# Editing a helical minibinder against MoaE

A tryptophan, its broad aromatic ring projecting from a strand, marked this site on the molybdenum cofactor biosynthesis protein MoaE from a Vulcanimicrobiota bacterium. A 64-residue minibinder lay against it with two helices. All structures and binding effects described here were computed, and none was measured in a laboratory.

Target sequence: MICEIVREAIDVRAIEASVLAPSCGGIVSFCGVVRERADDGREVEGLYYEAHEGMARASFMAIAEEVRATMPEVRLAIVHRVGALSIGEVAVAVVAAAPHRAEAFAAARFAIDALKERSPIWKQERYCDGERVWVENRCSGERQ

Starting binder sequence: MSLKKELKELESKLSVLESMFQRKKRLAAKGGGAQAQMYREMMQQLAEEIEEVKREIRRVKKKI

The two are predicted to dock like this:
């Protein structure tokens, strides 16, 4: 189990290798990647992530424990990068390995949705026109 | 960066942190046991961040 806040580029291949075990026949990786446009269509040159790192790691550990309690054969990693990120860089990686694909998908989906709802992570959108606006780290399609 | 731009950025940060605080408050009220306690701890840490941002806002406003 890996639950980390990092400042360096996320090495997704290394995370996948560390999560896999001989018992695993399926692996699912979700990468949250910096896009060139914000949800409102504004052109973005980058993002800047901040977190309360201690509580963020604690929230990742709690999410991983929920997964273990309901899907005990799943192996999970949650890694979020903080600091300045450029377009195309990975901000968050969630990797789930399981004996079969159904649990790997379920665990990866649950973990990313939960961390976006629960973890104390916020971001600054940095627009091409020089404006910078802080926004919550939530899925764009979420309501209440 | 101008002082007015710095103030605008700080105000957006305060708004985000306050929204996050309120959401954790609602989650703590719905939950129980260890989860509710974790959200209350997050609220405490967010409150500290909120106070820091408020201090920076006051500092910048005095320079304008």
């Amino acid at each position: 189990m890996i639950c980390e806040i990092v400042r360096e580029a996320i090495d997704v291949r290394a995370i996948e290798a560390s999560v896999l075990a001989p018992s695993c026949g399926g692996i699912v990786s979700f990468c949250g990647v910096v896009r060139e446009r914000a949800d409102d269509g504004r052109e973005v040159e980058g993002l800047y992530y901040e977190a309360h790192e201690g509580m963020a790691r604690a929230s990742f550990m709690a999410i991983a424990e929920e997964v273990r309690a309901t899907m005990p054969e799943v192996r999970l990693a949650i890694v979020h990068r903080v600091g300045a990120l450029s377009i195309g860089e990975v901000a968050v990686a969630v990797v789930a390995a399981a004996p079969h694909r159904a649990e790997a998908f379920a665990a990866a989906r649950f973990a990313i949705d939960a961390l976006k709802e629960r973890s104390p992570i916020w971001k600054q959108e940095r627009y091409c026109d020089g404006e910078r606006v802080w926004v919550e780290n939530r899925c764009s399609g979420e309501r209440q | 960066m101008s002082l007015k731009k710095e103030l605008k950025e700080l105000e957006s940060k305060l708004s985000v942190l306050e929204s996050m605080f309120q959401r954790k408050k609602r989650l703590a009220a719905k939950g129980g046991g260890a989860q509710a306690q974790m959200y209350r701890e997050m609220m405490q840490q967010l409150a500290e961040e909120i106070e820091e941002v408020k201090r920076e806002i006051r500092r910048v406003k005095k320079k304008i």

Binder helix 1 ran along the target's Trp122, Trp134 and neighbouring strand residues, while helix 2 faced His52 and the helix bearing Met55. Below, residues numbered under 50 belong to the binder and the rest to the target. Each trial was made from, and compared with, the best design so far, called the working design.

## Trial 1: S12Y/K13R/Q35D

The predicted outcome for S12Y/K13R/Q35D was a large loss. Ser12 had hydrogen-bonded to the Trp134 backbone, Lys13 had paired with Glu50, and Gln35 had bonded to Glu66. The variant could not be placed reliably. Tyrosine may have crowded the strand, and aspartate may have repelled Glu66.

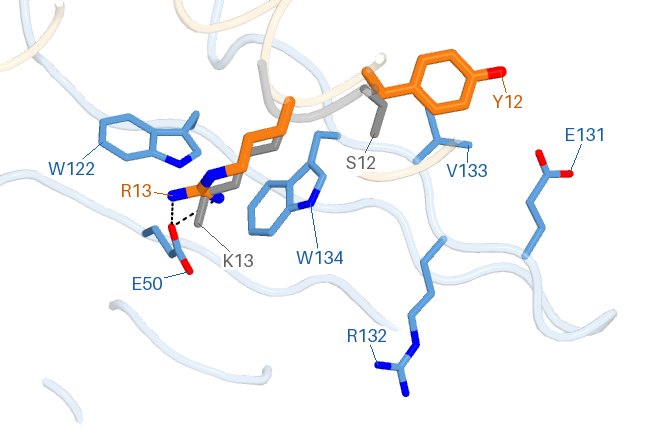
K13R and S12Y near Glu50 and Trp134, with old side chains gray, new ones orange and target residues blue. Dashes in these pictures mark polar contacts in a single prediction; the text counts only contacts that most of the models share.

## Trial 2: K5R/L17F/M42L

Introducing K5R/L17F/M42L brought no real shift in predicted binding. Phe17 kept leucine's contact with Trp122, Leu42 kept methionine's with Met55 and Pro120, and Arg5 only grazed the target. Exchanging one hydrophobic side chain for another seemed tolerable at these positions.

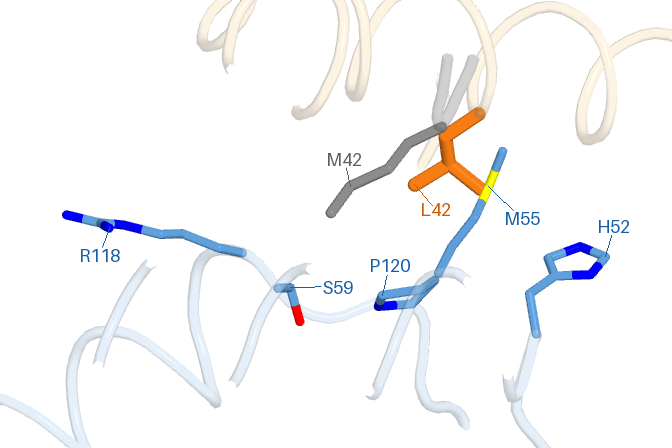
M42L with the target's Met55 and Pro120.

## Trial 3: M20H/M38L/M42Q

Computed affinity following M20H/M38L/M42Q turned out much lower. His20 stayed on Pro120 and Trp122 but left Glu136, Gln42 lost Pro120, and Leu38 made no lasting contact where methionine had touched Ser59 and Ala62. Polar replacements at 20 and 42 probably suited the nonpolar surface around Pro120 poorly.

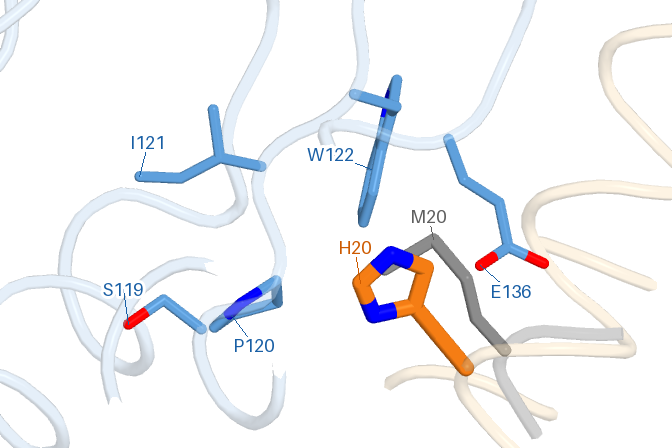
M20H with the target's Pro120, Trp122 and Glu136.

## Trial 4: Q35R/E41D

Carrying Q35R/E41D, the binder was predicted to bind much like the working design. Arg35 turned the hydrogen bond with Glu66 into a salt bridge but also approached the positive Arg118, so attraction and repulsion may have cancelled. Asp41 still rested against Met55.

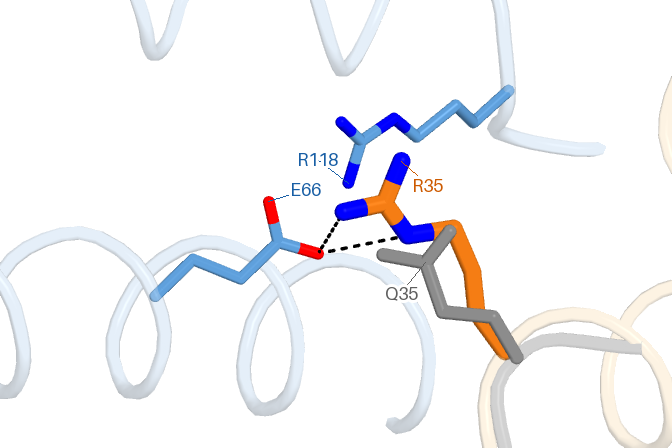
Q35R with the target's Glu66 and Arg118.

## Trial 5: K8E/M38D

The K8E/M38D form gripped the target far less tightly in the prediction. Reversing the charge at 8 removed a salt bridge with Glu131. Asp38 merely brushed Met55 and Ala62, and Glu41 also left Met55. A short, charged side chain was probably a poor cover for this largely nonpolar helix face.

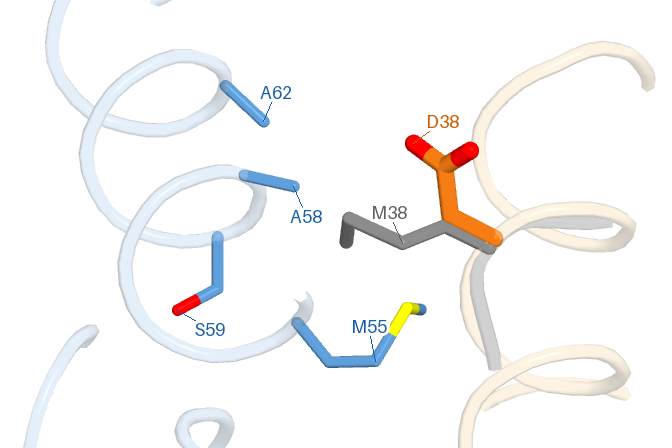
M38D with the target's Met55, Ser59 and Ala62.

## Trial 6: E9T/M38L

The E9T/M38L variant was expected to bind more avidly than the working design. Thr9 traded glutamate's hydrogen bond with Gln124 for one to the Arg132 backbone, and Leu38 moved from methionine's Ser59 and Ala62 onto Met55 and Ala58. Leucine had made no such contact in trial 3, so its fit apparently depended on its neighbours. Both edits entered the working design, their shares of the gain unresolved.

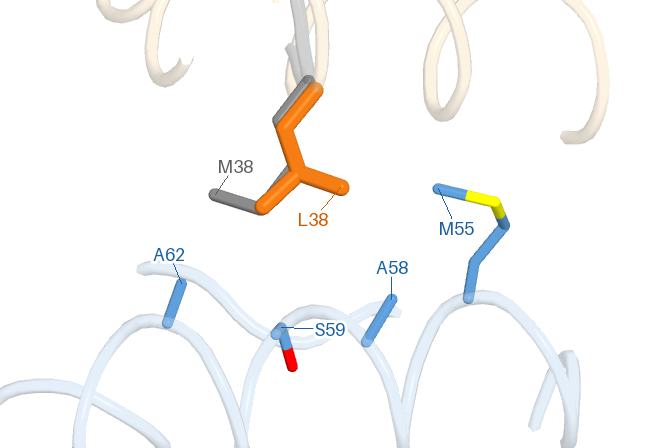
M38L with the target's Met55, Ala58, Ser59 and Ala62.

## Trial 7: M20Y/R40G/L46F

For M20Y/R40G/L46F, the computed outcome was a loss. Tyr20 added hydrogen bonds to the Ile121 and Asn137 backbones, and Phe46 reached Pro120 and Trp122, but Leu38 left Met55. The larger rings may have displaced helix 2, and glycine, although out of contact with the target, may have destabilized that helix.

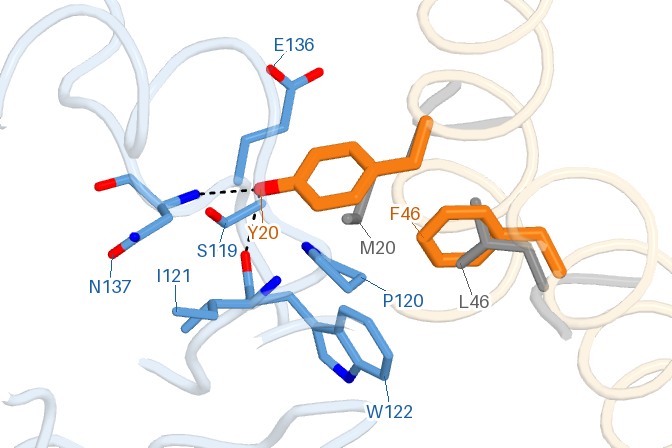
M20Y and L46F with the target's Pro120, Ile121, Trp122 and Asn137.

## Trial 8: K13M/V16Y/S19Y

Introducing K13M/V16Y/S19Y produced a steep decline in modelled binding, and no dependable pose emerged. Methionine could not replace Lys13's salt bridge with Glu50. Val16 had sat against Trp134, Val135 and Glu136, and Ser19 had hydrogen-bonded to Glu136, so tyrosines there plausibly lacked room.

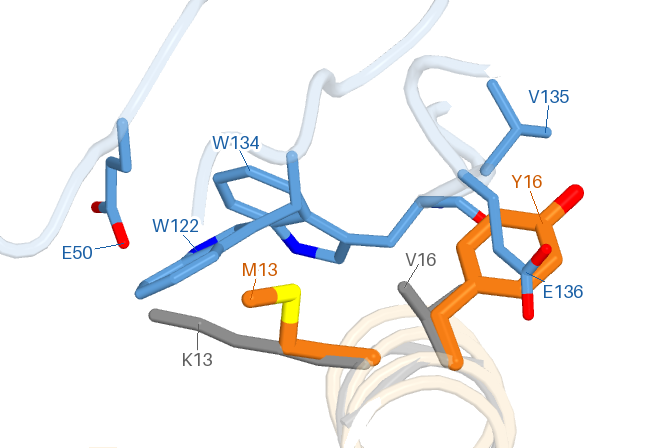
V16Y and K13M near the target's Glu50, Trp134 and Glu136, with the variant laid onto the earlier design's pose.

## Trial 9: S12T/L38A/Q45N

Predicted affinity after S12T/L38A/Q45N was lower. Thr12 preserved the bond to the Trp134 backbone, and Asn45 kept glutamine's contacts with His52 and Met55. Ala38, however, lost Ala58 and scarcely reached Met55, while other helix 2 contacts lapsed. The missing hydrophobic bulk was the likeliest cause.

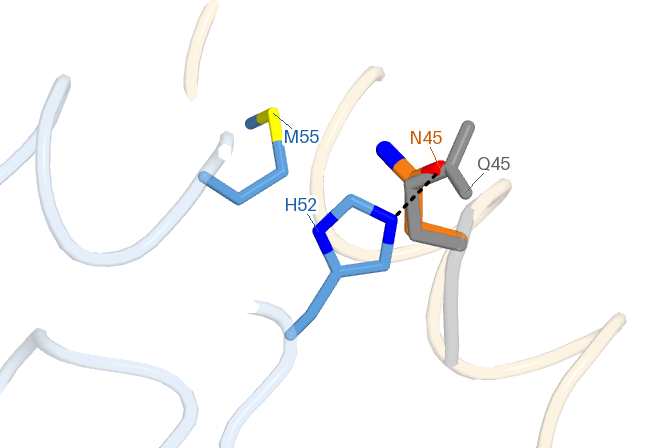
Q45N with the target's His52 and Met55.

## Trial 10: T9Q/L17I/L27H

With T9Q/L17I/L27H, the modelled binder bound about as well as the working design. Gln9 hydrogen-bonded to Gln124 and Trp134 in place of Arg132, Ile17 remained on Trp122, and His27 exchanged leucine's contact with Arg118 for a bond to Glu117. These looked like even trades.

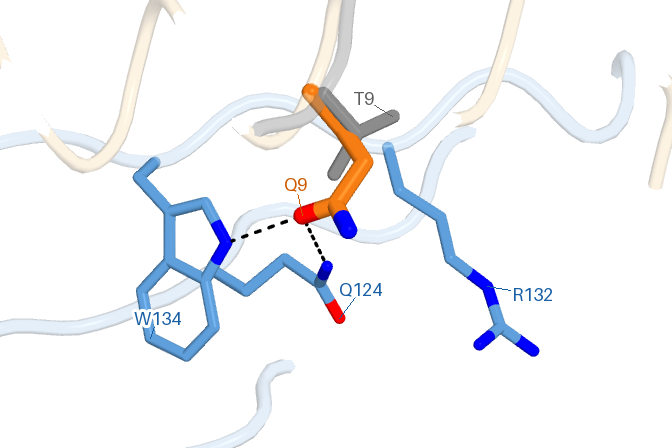
T9Q with the target's Gln124, Arg132 and Trp134.

## Trial 11: E41A/M42Y/E49R

The E41A/M42Y/E49R form was predicted to hold the target far more weakly. Tyr42 added hydrogen bonds to the Met55 and Ser59 backbones, but Ala41 nearly lost Met55, Leu38 left Met55 and Ala58, and Gln35 left Glu66. Arg49 stayed on Trp122. The tyrosine may have wedged the helices of binder and target apart.

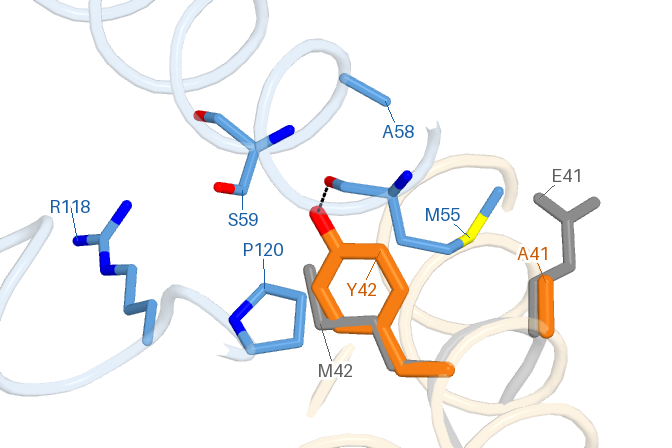
M42Y and E41A with the target's Met55, Ser59 and Pro120.

## Trial 12: K5Q/M20Y

The K5Q/M20Y variant was expected to bind less avidly than the working design. Position 5 made no stable contact in either form, which pointed to Tyr20. It again bonded to the Ile121 and Asn137 backbones, while Leu46 replaced Glu49 on Trp122. These contacts did not explain the loss, though a rigid ring might fit less well than flexible methionine.

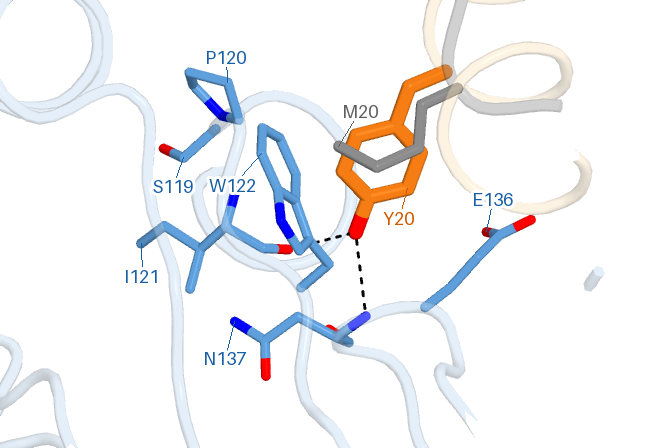
M20Y with the target's Pro120, Ile121, Trp122 and Asn137.

## Trial 13: L17M/L27Q/L46F

The modelled result of L17M/L27Q/L46F was a loss. Met17 stayed on Trp122, Gln27 gave up Arg118, and Phe46 pressed against His52 and Trp122. The pose shifted, taking Met20 off Trp122 and Gln35 off Glu66. As in trial 7, a ring at 46 may have gained its contacts at the expense of others.

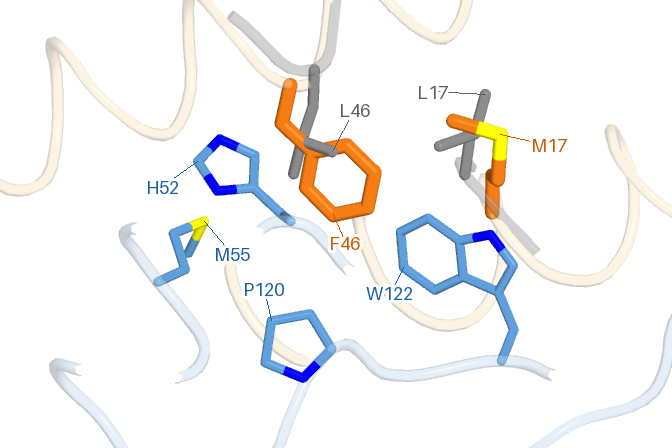
L46F and L17M near the target's His52 and Trp122, with the old binder laid onto the new pose.

## Trial 14: K8R/M20Y

Introducing K8R/M20Y led to a decline in predicted binding. Arg8 formed a salt bridge with Glu131, which Lys8 no longer held steadily in the working design. Tyr20 made its backbone bonds again but lost Pro120. Tyr20 had now accompanied losses with three different sets of edits, strengthening the case against it.

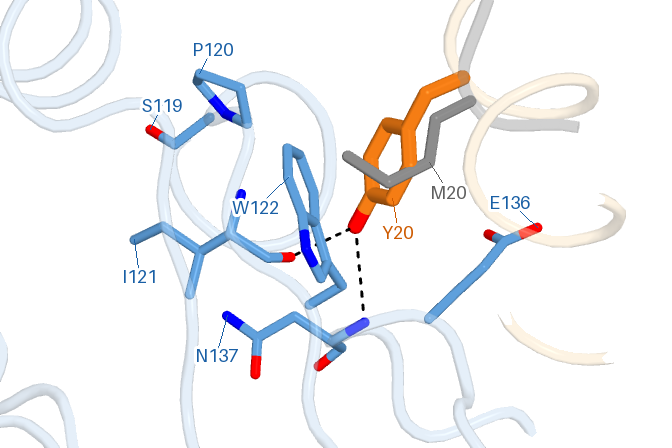
M20Y beside the target's Pro120, Ile121, Trp122 and Asn137.

## Trial 15: V16I/L17H/K24R

Modelled affinity following V16I/L17H/K24R was far lower. Ile16 extended to Trp122, His17 remained against that ring, and Arg24 added a bond to the Ser119 backbone, but Met20 left Pro120, and Glu41 and Gln45 left Met55. Polar histidine may have been a poor substitute for leucine on the tryptophan.

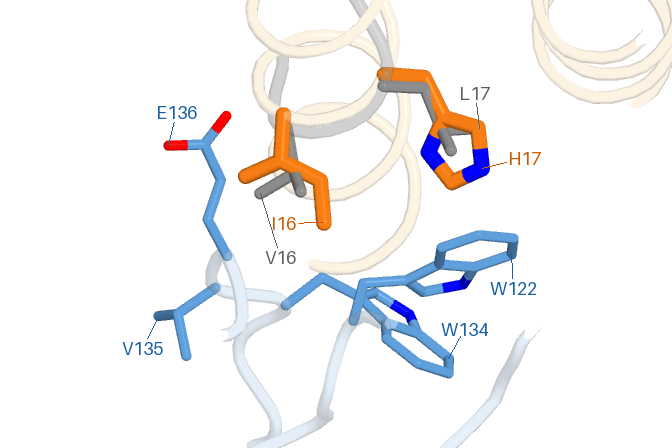
V16I and L17H with the target's Trp122, Trp134, Val135 and Glu136.

## Trial 16: T9W/R23Q/Q45L

Carrying T9W/R23Q/Q45L, the binder was computed to bind far worse than the working design. Trp9 kept threonine's contacts with Arg132, and Leu45 stayed on His52 and Met55. Gln23 bonded to the Glu117 backbone but forfeited arginine's salt bridge with Glu136. That lost charge pair was a plausible cause, although tryptophan's bulk could not be excluded.

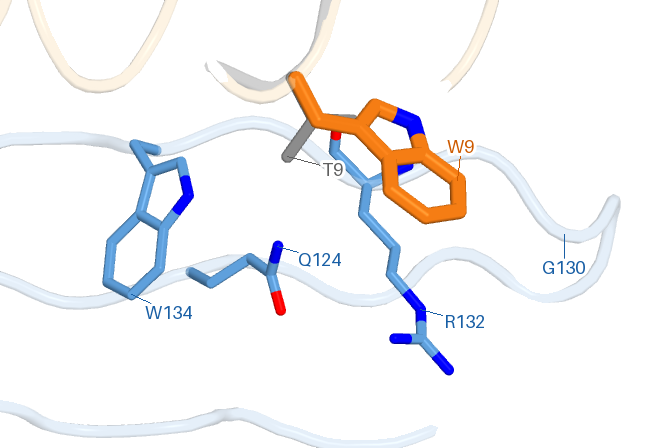
T9W with the target's Gln124, Arg132 and Trp134.

## Trial 17: V16I/L27E/Q35H

The V16I/L27E/Q35H form gripped the target about as tightly as the working design in the prediction. Ile16 again reached Trp122, and His35 kept the bond to Glu66 while touching Ala62. Glu27 left Arg118 and lay near the like-charged Glu117. Isoleucine's tolerance here suggested that His17 or Arg24 lay behind the loss in trial 15.

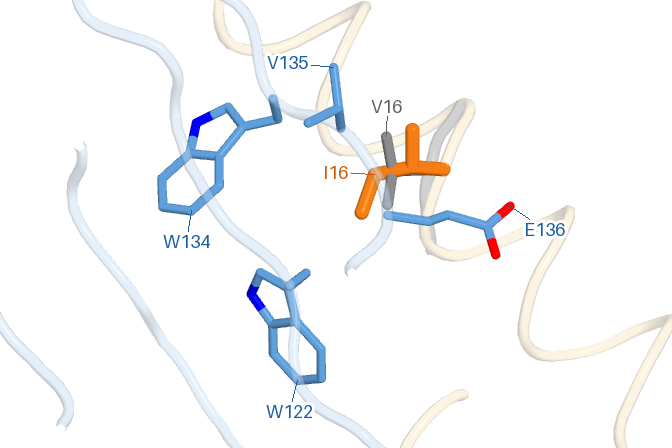
V16I with the target's Trp122, Trp134, Val135 and Glu136.

## Trial 18: K13L/Y39Q

The K13L/Y39Q variant was predicted to bind less avidly than the working design. Leu13 still lay on Trp134 but could not pair with Glu50. Gln39 hardly reached Arg118, against which tyrosine had rested, and Lys24 also left that arginine. Either the missing charge or the missing ring could have been responsible.

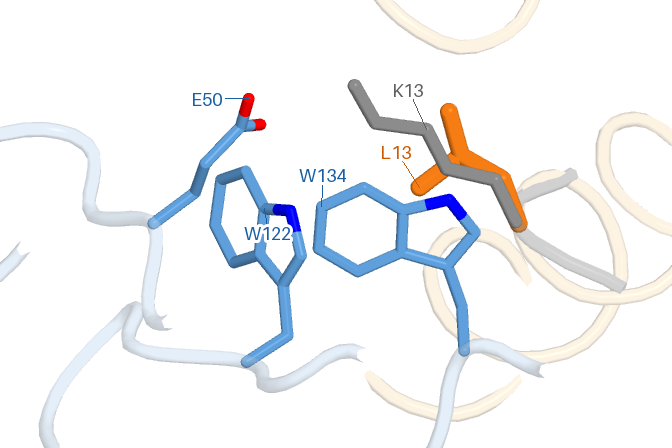
K13L with the target's Glu50, Trp122 and Trp134.

## Trial 19: K5Q/L17F/Q45F

The predicted outcome for K5Q/L17F/Q45F was a gain. Phe45 gave up glutamine's hydrogen bond to His52 and contact with Met55, lying instead against His52 and Trp122. Phe17 also met Trp122, while Gln5 stayed clear of the target. Two phenylalanines plausibly covered the tryptophan better. L17F had been part of a neutral variant in trial 2, hinting that Phe45 or the pairing mattered, but neither was isolated. All three edits were kept.

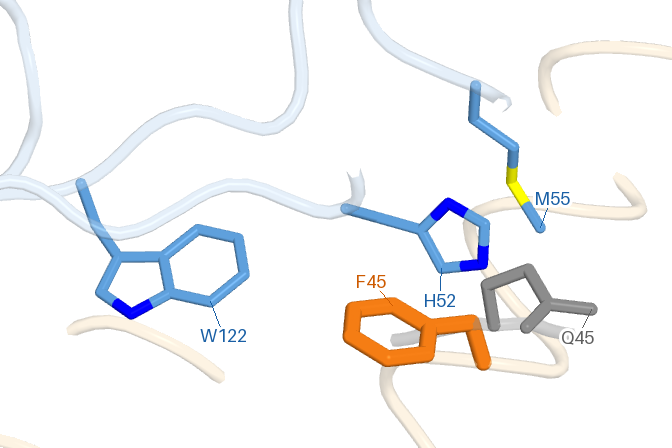
Q45F with the target's His52, Met55 and Trp122.

## The resulting design

The best design combined K5Q/E9T/L17F/M38L/Q45F. It was predicted to bind far better than the starting design, with a confidently modelled interface.

Final binder sequence: MSLKQELKTLESKLSVFESMFQRKKRLAAKGGGAQAQLYREMMQFLAEEIEEVKREIRRVKKKI

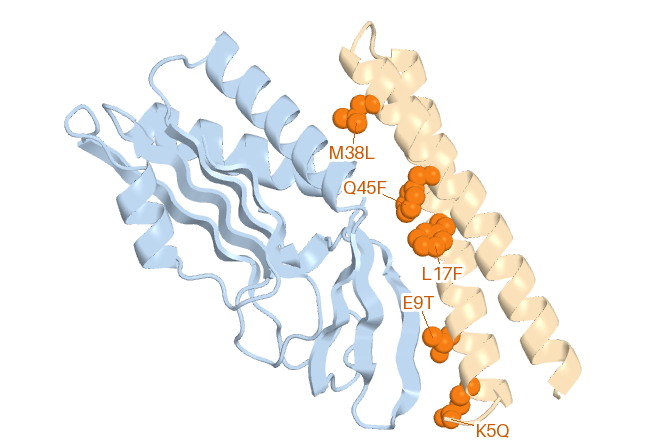
The final complex, with the target pale blue, the binder pale orange and side chains that differ from the start as orange spheres.

## What the target asked of a binder

The predictions favored a hydrophobic centre over the target's Trp122 and Pro120, with phenylalanine at binder positions 17 and 45, methionine at 20, and methionine or leucine at 42. Leucine at 38 suited the helix surface at Met55 and Ala58. Along the strand, they favored compact side chains: Ser12 and Thr9 bonding to the target's backbone, valine or isoleucine at 16, and Ser19 beside Glu136. Around the edge, the best design retained Lys13 for Glu50, Arg23 for Glu117 or Glu136, Tyr39 against Arg118 and a hydrogen-bond donor at 35 for Glu66. Positions 5 and 27 appeared more permissive.

The predictions disfavored tyrosine at 20 most consistently. Since edits came in groups, the other warnings were less certain: tyrosine at 12, 16, 19 or 42, phenylalanine at 46, polar residues at 17, 20 or 42, alanine or aspartate at 38, and removal of the positive charge at 13 or 23. Added hydrogen bonds often accompanied weaker predicted binding, so a new contact was best judged alongside the packing it displaced.